User: What is the target, and where does the binder sit on it?

The target sequence: MSKKNPYKLDQVAIRMVKERPLISDEPVNSPEKVVKLVHELLKDYDREVFAVINFQTNLQPINMNIVSVGALNASMVHPREMLKSIVLSNAAAVMMVHNHPSGQVQPSAEDISVTAKMSQLMKLMEVSLLDHIILGPGEQYYSFHESDIKALNGEIPVKKDRGWER

The starting design, an 85-residue minibinder: GRELRLFEVDVEDKDGEDYDFDLAIVSIRHDDDDDDDDNDKLVVFVFNKENDDLFPFVYPNEIFNLSLEEILDEVIDDIRDYLNQ

This is the structural model for those sequences.
Amino acid sequence: MSKKNPYKLDQVAIRMVKERPLISDEPVNSPEKVVKLVHELLKDYDREVFAVINFQTNLQPINMNIVSVGALNASMVHPREMLKSIVLSNAAAVMMVHNHPSGQVQPSAEDISVTAKMSQLMKLMEVSLLDHIILGPGEQYYSFHESDIKALNGEIPVKKDRGWER
Amino acid sequence: GRELRLFEVDVEDKDGEDYDFDLAIVSIRHDDDDDDDDNDKLVVFVFNKENDDLFPFVYPNEIFNLSLEEILDEVIDDIRDYLNQ
């Protein structure tokens, strides 16, 4: 009597894996305190690190997800990769954070574009994009929120040769 | 809460050309139970792997009356419409 091997369809699960925690001497219980902790981690790092910080409705931090390390091109910072931790964490709010290896904290055109795109996507998911922060040496940083950058609200600033008023 | 499902689909345009897309399907269901859940929705992020384009489709609460297969058929039809614009 022979047995046929049945056909199979793999069943999989998607899970986040905890890394080593970021350790602080102070409570890490607000967006400002999380940014301070992450700043100390990244301020002198020699490669670009782009991270998403996930928060609950009451703005208690949930986790940080390092999305990319290394190259600065837009394909390394893809909304698809950011969405994974946001959805799996059931985040109510998020913050984007990265450093510039040069130490200059001014956002690039790509930084502005990805911020506007993420804001638009977060609105669809009913998630608040609190800020995008670029970290530099010492205490230097750039905040899209403090700088009133329209991209944070999903608007891409128009820069056009044919229509720019002088 | 939110649930994430990932799929890869092939979609044929009107000329018979096949395109390969990755889908991130996010179910958004609200804990508020004093209504009939009219605010629940499905957001489908469609990734075009050839050009790194990402675009969303948003489906209202009624989508949850459908099976997963029926939902995927709706998404594929909408991708096909996108391709044929």
């Amino acid at each position: 009597m022979s047995k046929k091997n049945p056909y199979k369809l793999d069943q999989v699960a998607i899970r986040m894996v905890k890394e080593r925690p970021l350790i602080s001497d102070e409570p890490v219980n607000s967006p400002e305190k999380v940014v301070k902790l992450v700043h100390e981690l990244l301020k002198d790092y020699d490669r670009e690190v782009f991270a998403v910080i996930n928060f609950q409705t009451n703005l208690q931090p949930i986790n940080m997800n390092i999305v990319s390390v290394g190259a600065l091109n837009a394909s390394m910072v893809h909304p698809r990769e950011m969405l994974k931790s946001i959805v799996l964490s059931n985040a109510a709010a998020v913050m984007m954070v990265h450093n510039h290896p040069s130490g200059q904290v001014q956002p690039s055109a790509e930084d502005i574009s990805v911020t506007a795109k993420m804001s638009q996507l977060m609105k669809l998911m009913e998630v608040s994009l609190l800020d995008h922060i670029i970290l530099g040496p010492g205490e230097q940083y750039y905040s899209f929120h403090e700088s009133d950058i329209k991209a944070l609200n999903g608007e891409i600033p128009v820069k056009k040769d044919r229509g720019w008023e002088r | 809460g939110r649930e994430l499902r990932l799929f890869e689909v092939d979609v044929e345009d009107k000329d018979g050309e096949d395109y390969d897309f990755d889908l991130a399907i996010v179910s958004i269901r609200h804990d508020d139970d004093d209504d009939d859940d009219d605010n629940d929705k499905l957001v489908v992020f469609v990734f075009n792997k050839e050009n790194d384009d990402l675009f969303p489709f948003v489906y209202p609460n009624e989508i949850f009356n459908l099976s997963l297969e029926e939902i995927l058929d709706e998404v594929i039809d909408d991708i096909r419409d996108y391709l044929n614009q």

Model: The target is the DNA repair protein RadC from Bacillota, possibly just one domain of it. The site is mostly helical, with the nonpolar Leu83, Val87, Leu121, Leu124 and Met125 bordered by Arg80, Lys84 and the loop residues Asn90 and Glu126. The binder covers it with four strands. All structures here are modelled, so every effect on binding is a prediction.

User: What does R2I do to the binder?

Model: The mutant is inferior by the score. On the binder's first strand, Arg2 hydrogen-bonds to the target's Asn90 and the backbone of Ala91 and Met125. Isoleucine's side chain cannot make those bonds, which may explain the loss, though the mutant cannot be placed reliably. The start remains the running best.

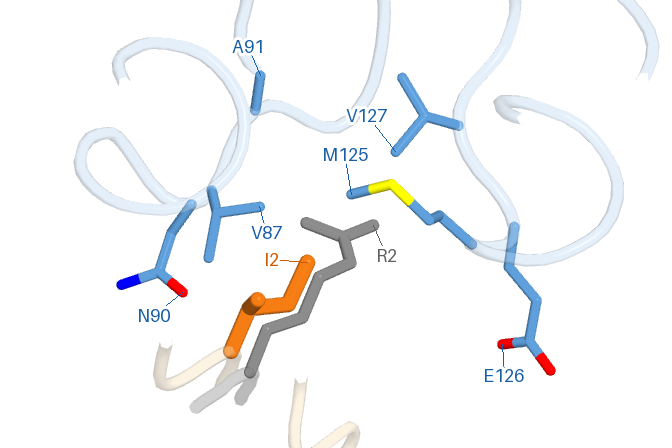
R2I near target Asn90, Ala91 and Met125, with the old side chain gray, the new one orange and target residues blue. Dashes in these pictures mark polar contacts in a single prediction; the description keeps to bonds found in a majority of the models.

User: And L6E/Y82E?

Model: The modelled interaction gets stronger, making this the running best. Like the leucine it replaces on the first strand, Glu6 rests against the target's Ile14, but its negative charge adds a salt bridge to Lys84. The binder's helical position 82 has no lasting contact either way. The bridge is a plausible cause, but two residues change and the pose moves.

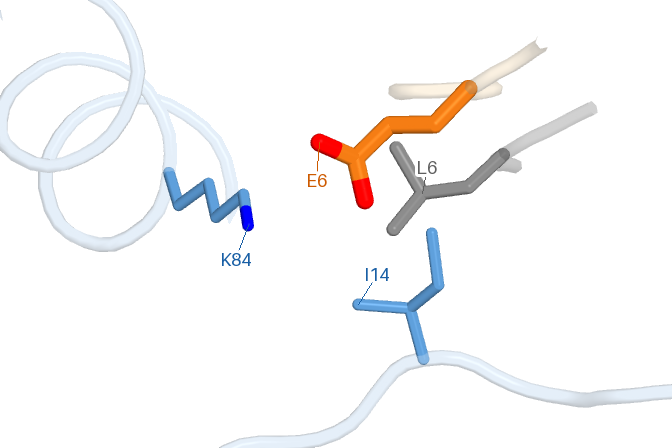
L6E beside target Ile14 and Lys84.

User: How does R2E/L54Q fare?

Model: It is far inferior by the score and is dropped. The binder gives up arginine's hydrogen bond donors and the fourth-strand leucine that lies against the target's Lys117 and Leu121. Either could matter, and no trustworthy pose emerges to show the new contacts.

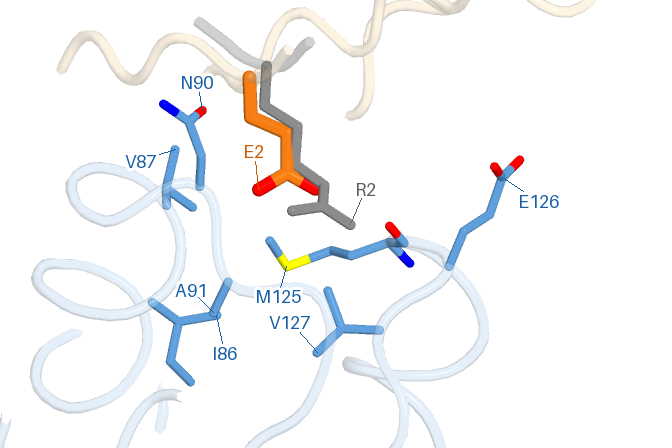
R2E near target Asn90, Ala91 and Met125.

User: What about G1S/R2M?

Model: This mutant is superior by the score and becomes the running best. The binder's Met2 trades arginine's polar contacts for packing against the target's Val87, Asn90, Met125 and Val127, with a backbone hydrogen bond to Asn90. A flexible, unbranched chain may fit this largely nonpolar patch where isoleucine does not. Ser1 only grazes Asn90, as glycine does, though its share is not isolated.

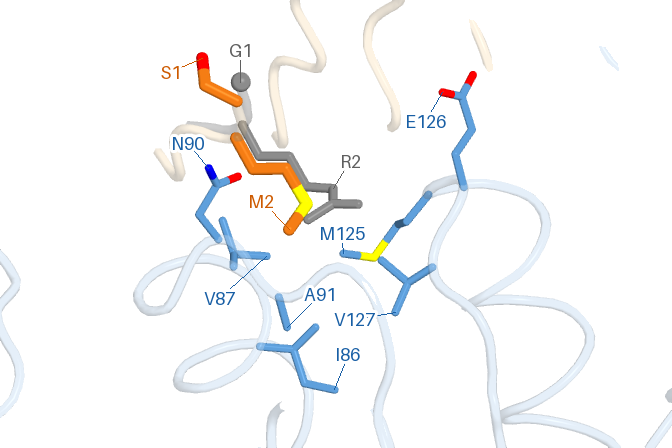
G1S/R2M near target Val87, Asn90, Met125 and Val127.

User: What happens with M2R/I28F?

Model: The modelled interaction gets much weaker, so both are discarded. The binder loses Met2, while a bulky ring replaces second-strand Ile28 against the target's Met125. Crowding is possible, but the placement is too uncertain to tell.

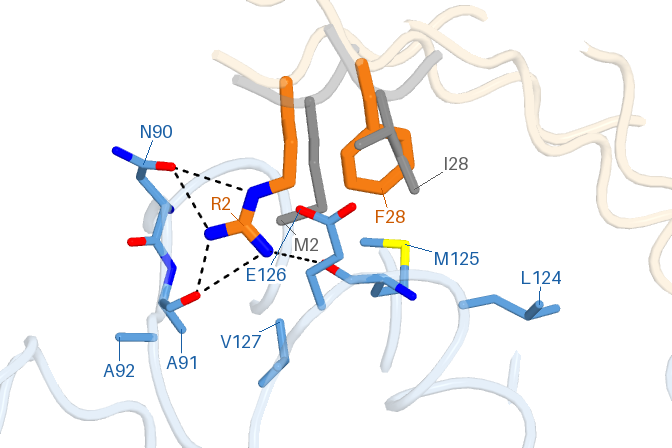
M2R/I28F near target Asn90, Met125 and Glu126.

User: And A24M?

Model: By the score it is far superior, and it is the new running best. The binder's Ala24, on the second strand, makes no lasting contact, whereas methionine reaches the target's Arg80, Leu83 and Lys84. It probably fills a gap between the leucine and the hydrocarbon stems of the two basic residues. The pose adjusts, bringing binder Met2 onto target Ile86 and binder Leu4 onto target Leu88, while contacts with target His78 fade.

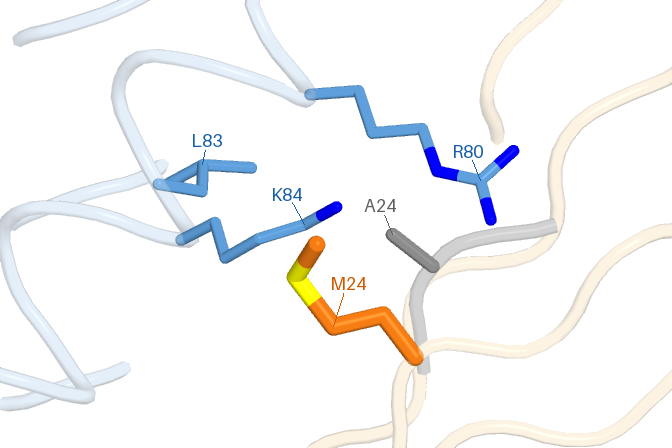
A24M beside target Arg80, Leu83 and Lys84.

User: What does E6A/F55Y do?

Model: It makes the modelled interaction much weaker and is not kept. In the running best, binder Glu6 forms salt bridges with both Arg80 and Lys84 of the target, and alanine forms neither. On the fourth strand, binder Tyr55 packs against target Asp161, Arg162 and Trp164, where phenylalanine only brushes Trp164. The lost bridges may outweigh that gain.

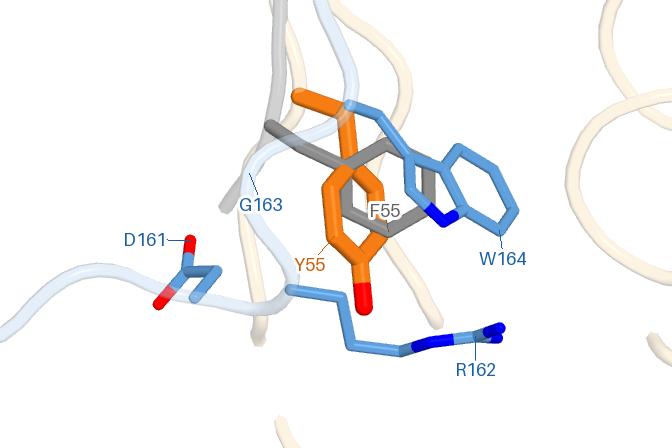
F55Y near target Asp161, Arg162 and Trp164.

User: How about V43F/F55T?

Model: The pair is far inferior by the score, leaving the running best unchanged. On the third strand, binder Phe43 keeps valine's contact with target Leu124 and adds Met125, while Thr55 loses the faint touch on target Trp164. The binder moves, and its Met2 and Val26 come off Met125, so the larger ring may be displacing its neighbours.

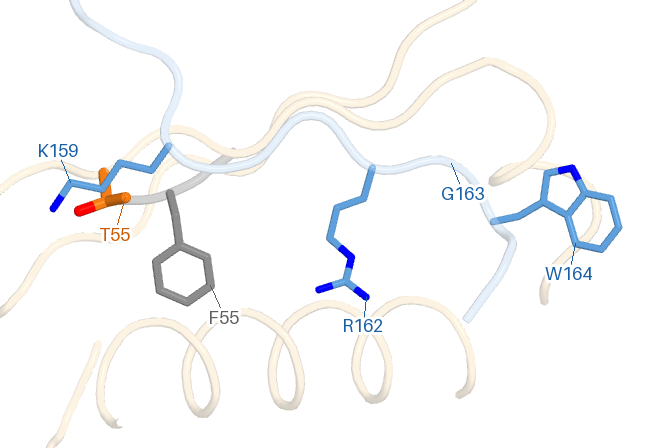
F55T near target Arg162 and Trp164.

User: And E6W/I28R?

Model: The modelled interaction weakens sharply, and neither mutation stays. Binder Trp6 lies against target Ile14, Arg80 and Lys84 but cannot form salt bridges. Binder Arg28 replaces packing on target Met125 with a hydrogen bond to its backbone and a salt bridge to Glu126. The pose shifts, and either trade could be responsible.

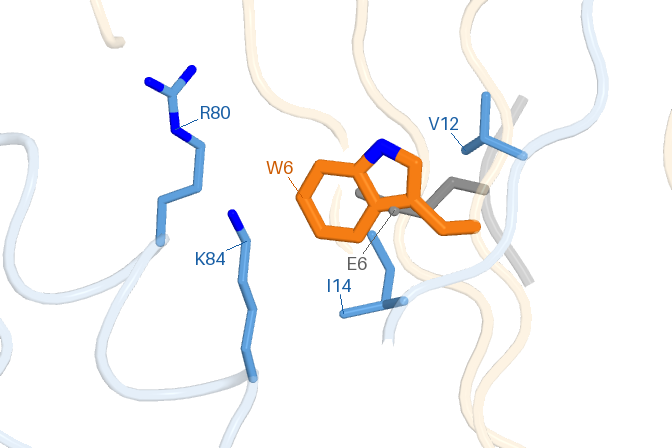
E6W beside target Ile14, Arg80 and Lys84.

User: What comes of E3K/D20Y?

Model: The mutant is inferior by the score and is set aside. The binder's position 3 only skims target Val87 before and after, and position 20 has no lasting contact. The contacts do not explain this result.

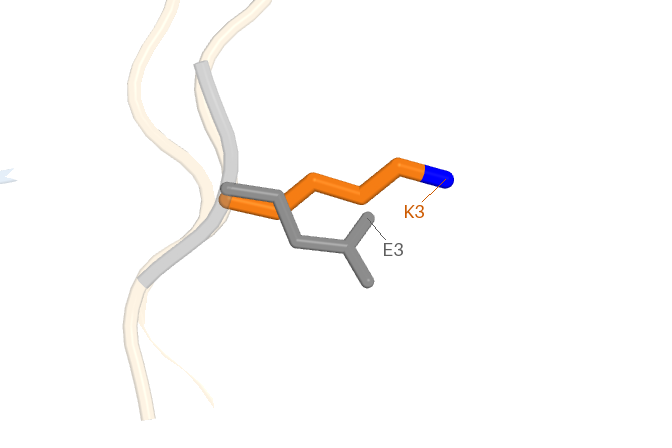
E3K, with no target residue close enough to draw.

User: And F45Y/E82D?

Model: The modelled interaction gets weaker, so the running best stands. On the third strand, binder Tyr45 keeps phenylalanine's packing against target Leu83, Leu121 and Met125 and hydrogen-bonds to the Leu121 backbone. In a shifted pose, binder Asp82 gains polar contacts with target Arg162, Gly163 and Arg166. Burying a hydroxyl in a nonpolar patch may cost more than these bonds return, but the pair leaves that open.

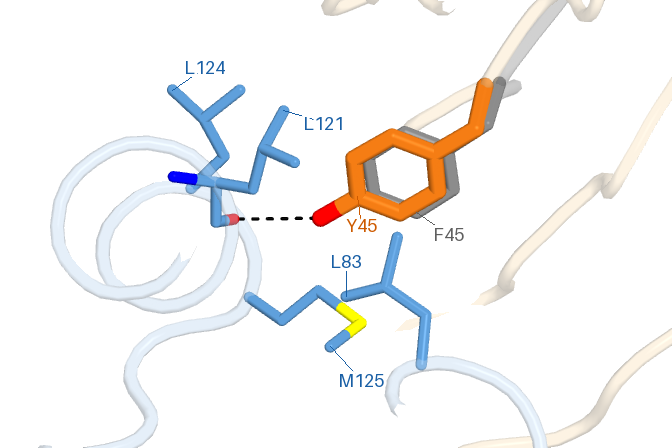
F45Y among target Leu83, Leu121 and Met125.

User: What about I28L/L54V?

Model: It is about level by the score and is not adopted. Binder Leu28 still covers target Met125 and also meets Glu126, while the shorter Val54 exchanges target Leu121 for Pro79. Both remain aliphatic, which may be why the pair is tolerated.

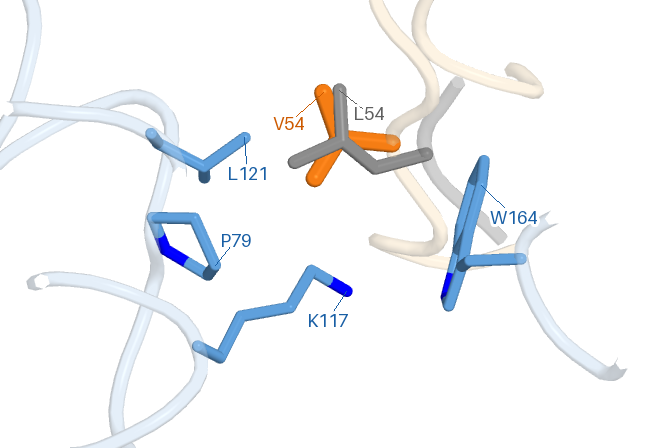
L54V near target Pro79 and Leu121.

User: How does F45L/E82L turn out?

Model: It is inferior by the score and goes no further. Binder Leu45 keeps target Leu83 but loses Leu121 and Met125, and position 82 stays out of steady contact. The pose moves, suggesting that leucine underfills the ring's space.

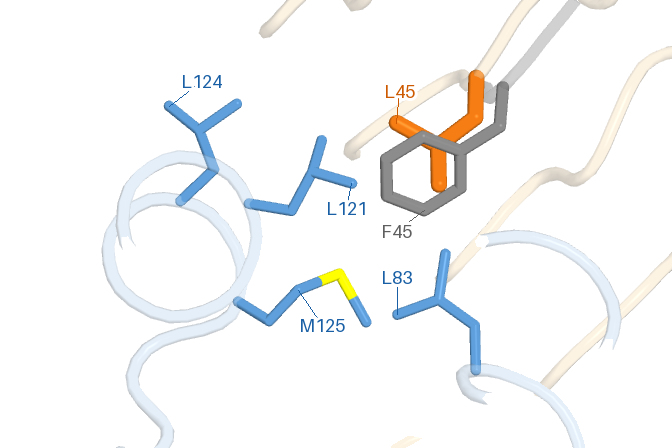
F45L near target Leu83, Leu121 and Met125.

User: And F45P/D53R?

Model: Here the modelled interaction gets far weaker, and the mutant is dropped. Binder Pro45 touches target Leu83 and Leu121 but misses Met125, and the pose changes. Proline also lacks the backbone NH used in strand pairing, so it may disturb the sheet. In a binder loop, Arg53 loses aspartate's slight contact with target Arg162.

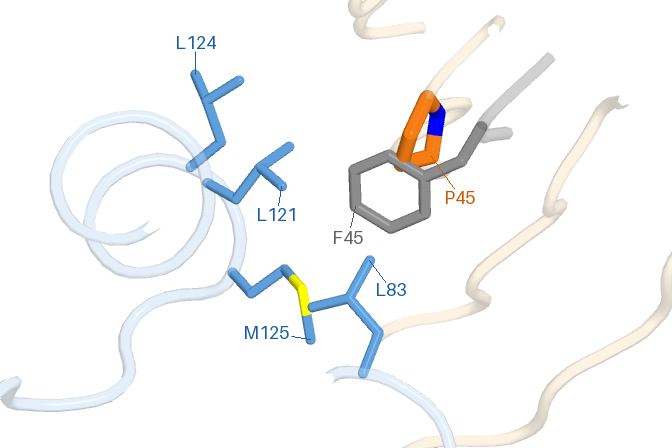
F45P near target Leu83, Leu121 and Met125.

User: What does F45L do alone?

Model: Against the running best it is far inferior by the score, so Phe45 stays. Binder Leu45 again reaches only target Leu83. As the pose shifts, binder Met2 leaves target Met125 and binder Val43 leaves target Leu124. This isolates the value of phenylalanine, whose broad ring appears to span both helices. The contacts do not show why the loss is milder alongside E82L.

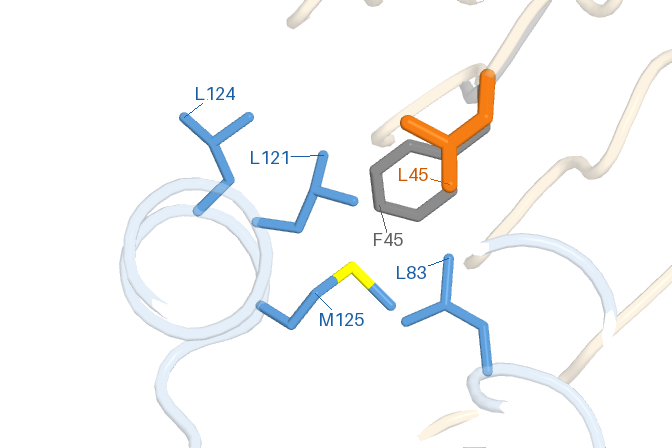
F45L alone, near target Leu83, Leu121 and Met125.

User: And V58Y?

Model: The modelled interaction becomes much weaker, and valine is retained. On the fourth strand, binder Val58 just brushes target Leu124, while tyrosine finds no steady partner. The pose moves and binder Leu4 loses target Ile14, but these small contact changes hardly explain so large a drop.

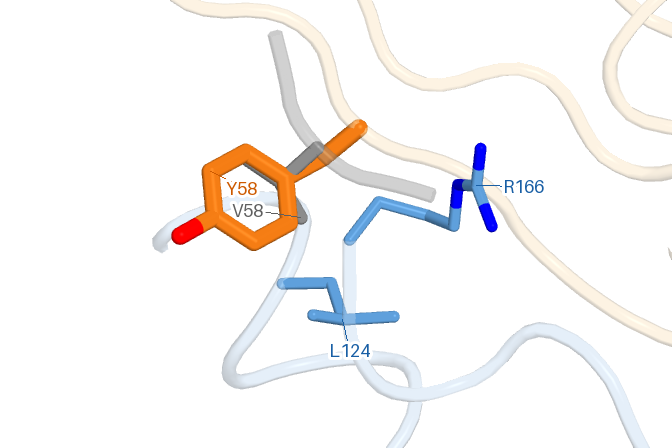
V58Y near target Leu124 and Arg166.

User: What about D52G?

Model: The modelled interaction is essentially unchanged, as is the running best. The binder's loop residue Asp52 only grazes target His78, so glycine probably has little to lose.

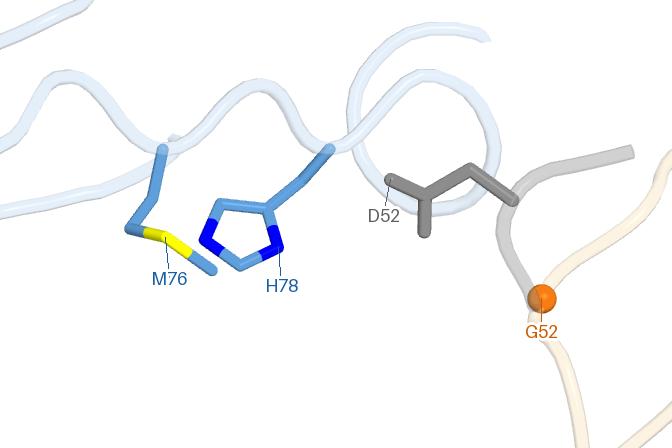
D52G near target Met76 and His78.

User: And K41V/F47I?

Model: This third-strand pair is far inferior by the score and is not carried forward. Binder Lys41 hydrogen-bonds to the target's Leu124 backbone and forms a salt bridge with Glu126. Short, uncharged valine does neither, and binder His30 also loses its hydrogen bond to Glu126. Binder Ile47 still meets target Arg80, as phenylalanine does, so the lysine is the likelier loss, though it is not tested alone.

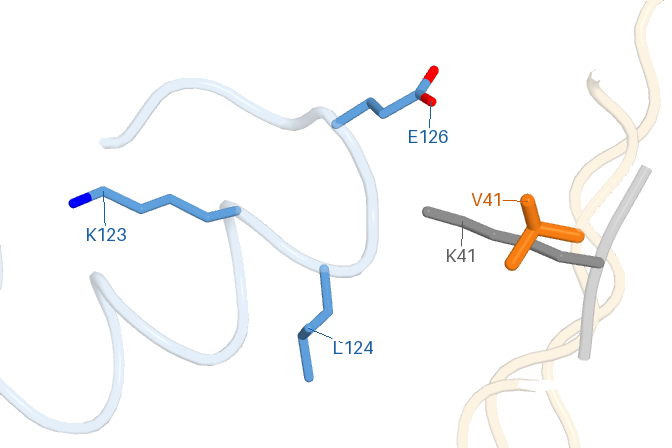
K41V near target Leu124 and Glu126.

User: Which design is best overall?

Model: The one carrying G1S/R2M/L6E/A24M/Y82E. It is far superior to the start by the score, and its interface is predicted with confidence.

Its sequence: SMELREFEVDVEDKDGEDYDFDLMIVSIRHDDDDDDDDNDKLVVFVFNKENDDLFPFVYPNEIFNLSLEEILDEVIDDIRDELNQ

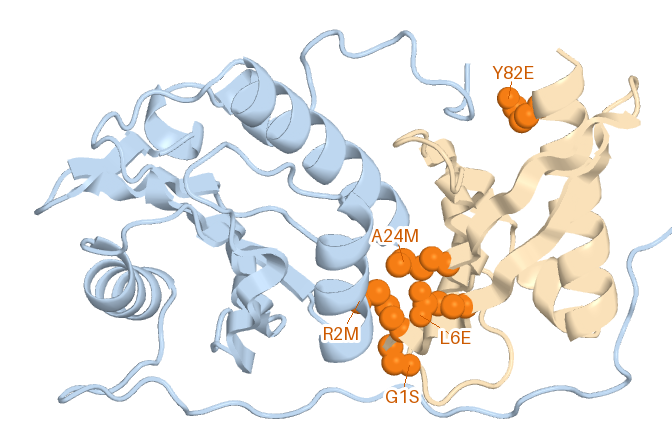
The whole final complex, with the target pale blue, the binder pale orange and side chains that differ from the start as orange spheres.

User: What does this target want from a binder?

Model: The predictions favor a fitted nonpolar centre with complementary charges around it. Single mutations give the clearest evidence: phenylalanine at binder position 45, across target Leu83, Leu121 and Met125, and methionine at 24, against target Arg80, Leu83 and Lys84.

Paired mutations suggest a flexible methionine at binder position 2 for the target's Val87, Met125 and Val127, glutamate at 6 for its Arg80 and Lys84, and lysine at 41 for its Glu126. Aliphatic side chains at binder positions 4, 26, 28, 43 and 54 complete the packing.

The predictions argue against shrinking binder Phe45 or placing isoleucine at 2 or tyrosine at 58. Less certainly, they disfavor rings at 28 and 43 and removing the charges at 6 and 41. Added contacts count for little when they appear to come at the expense of that central fit.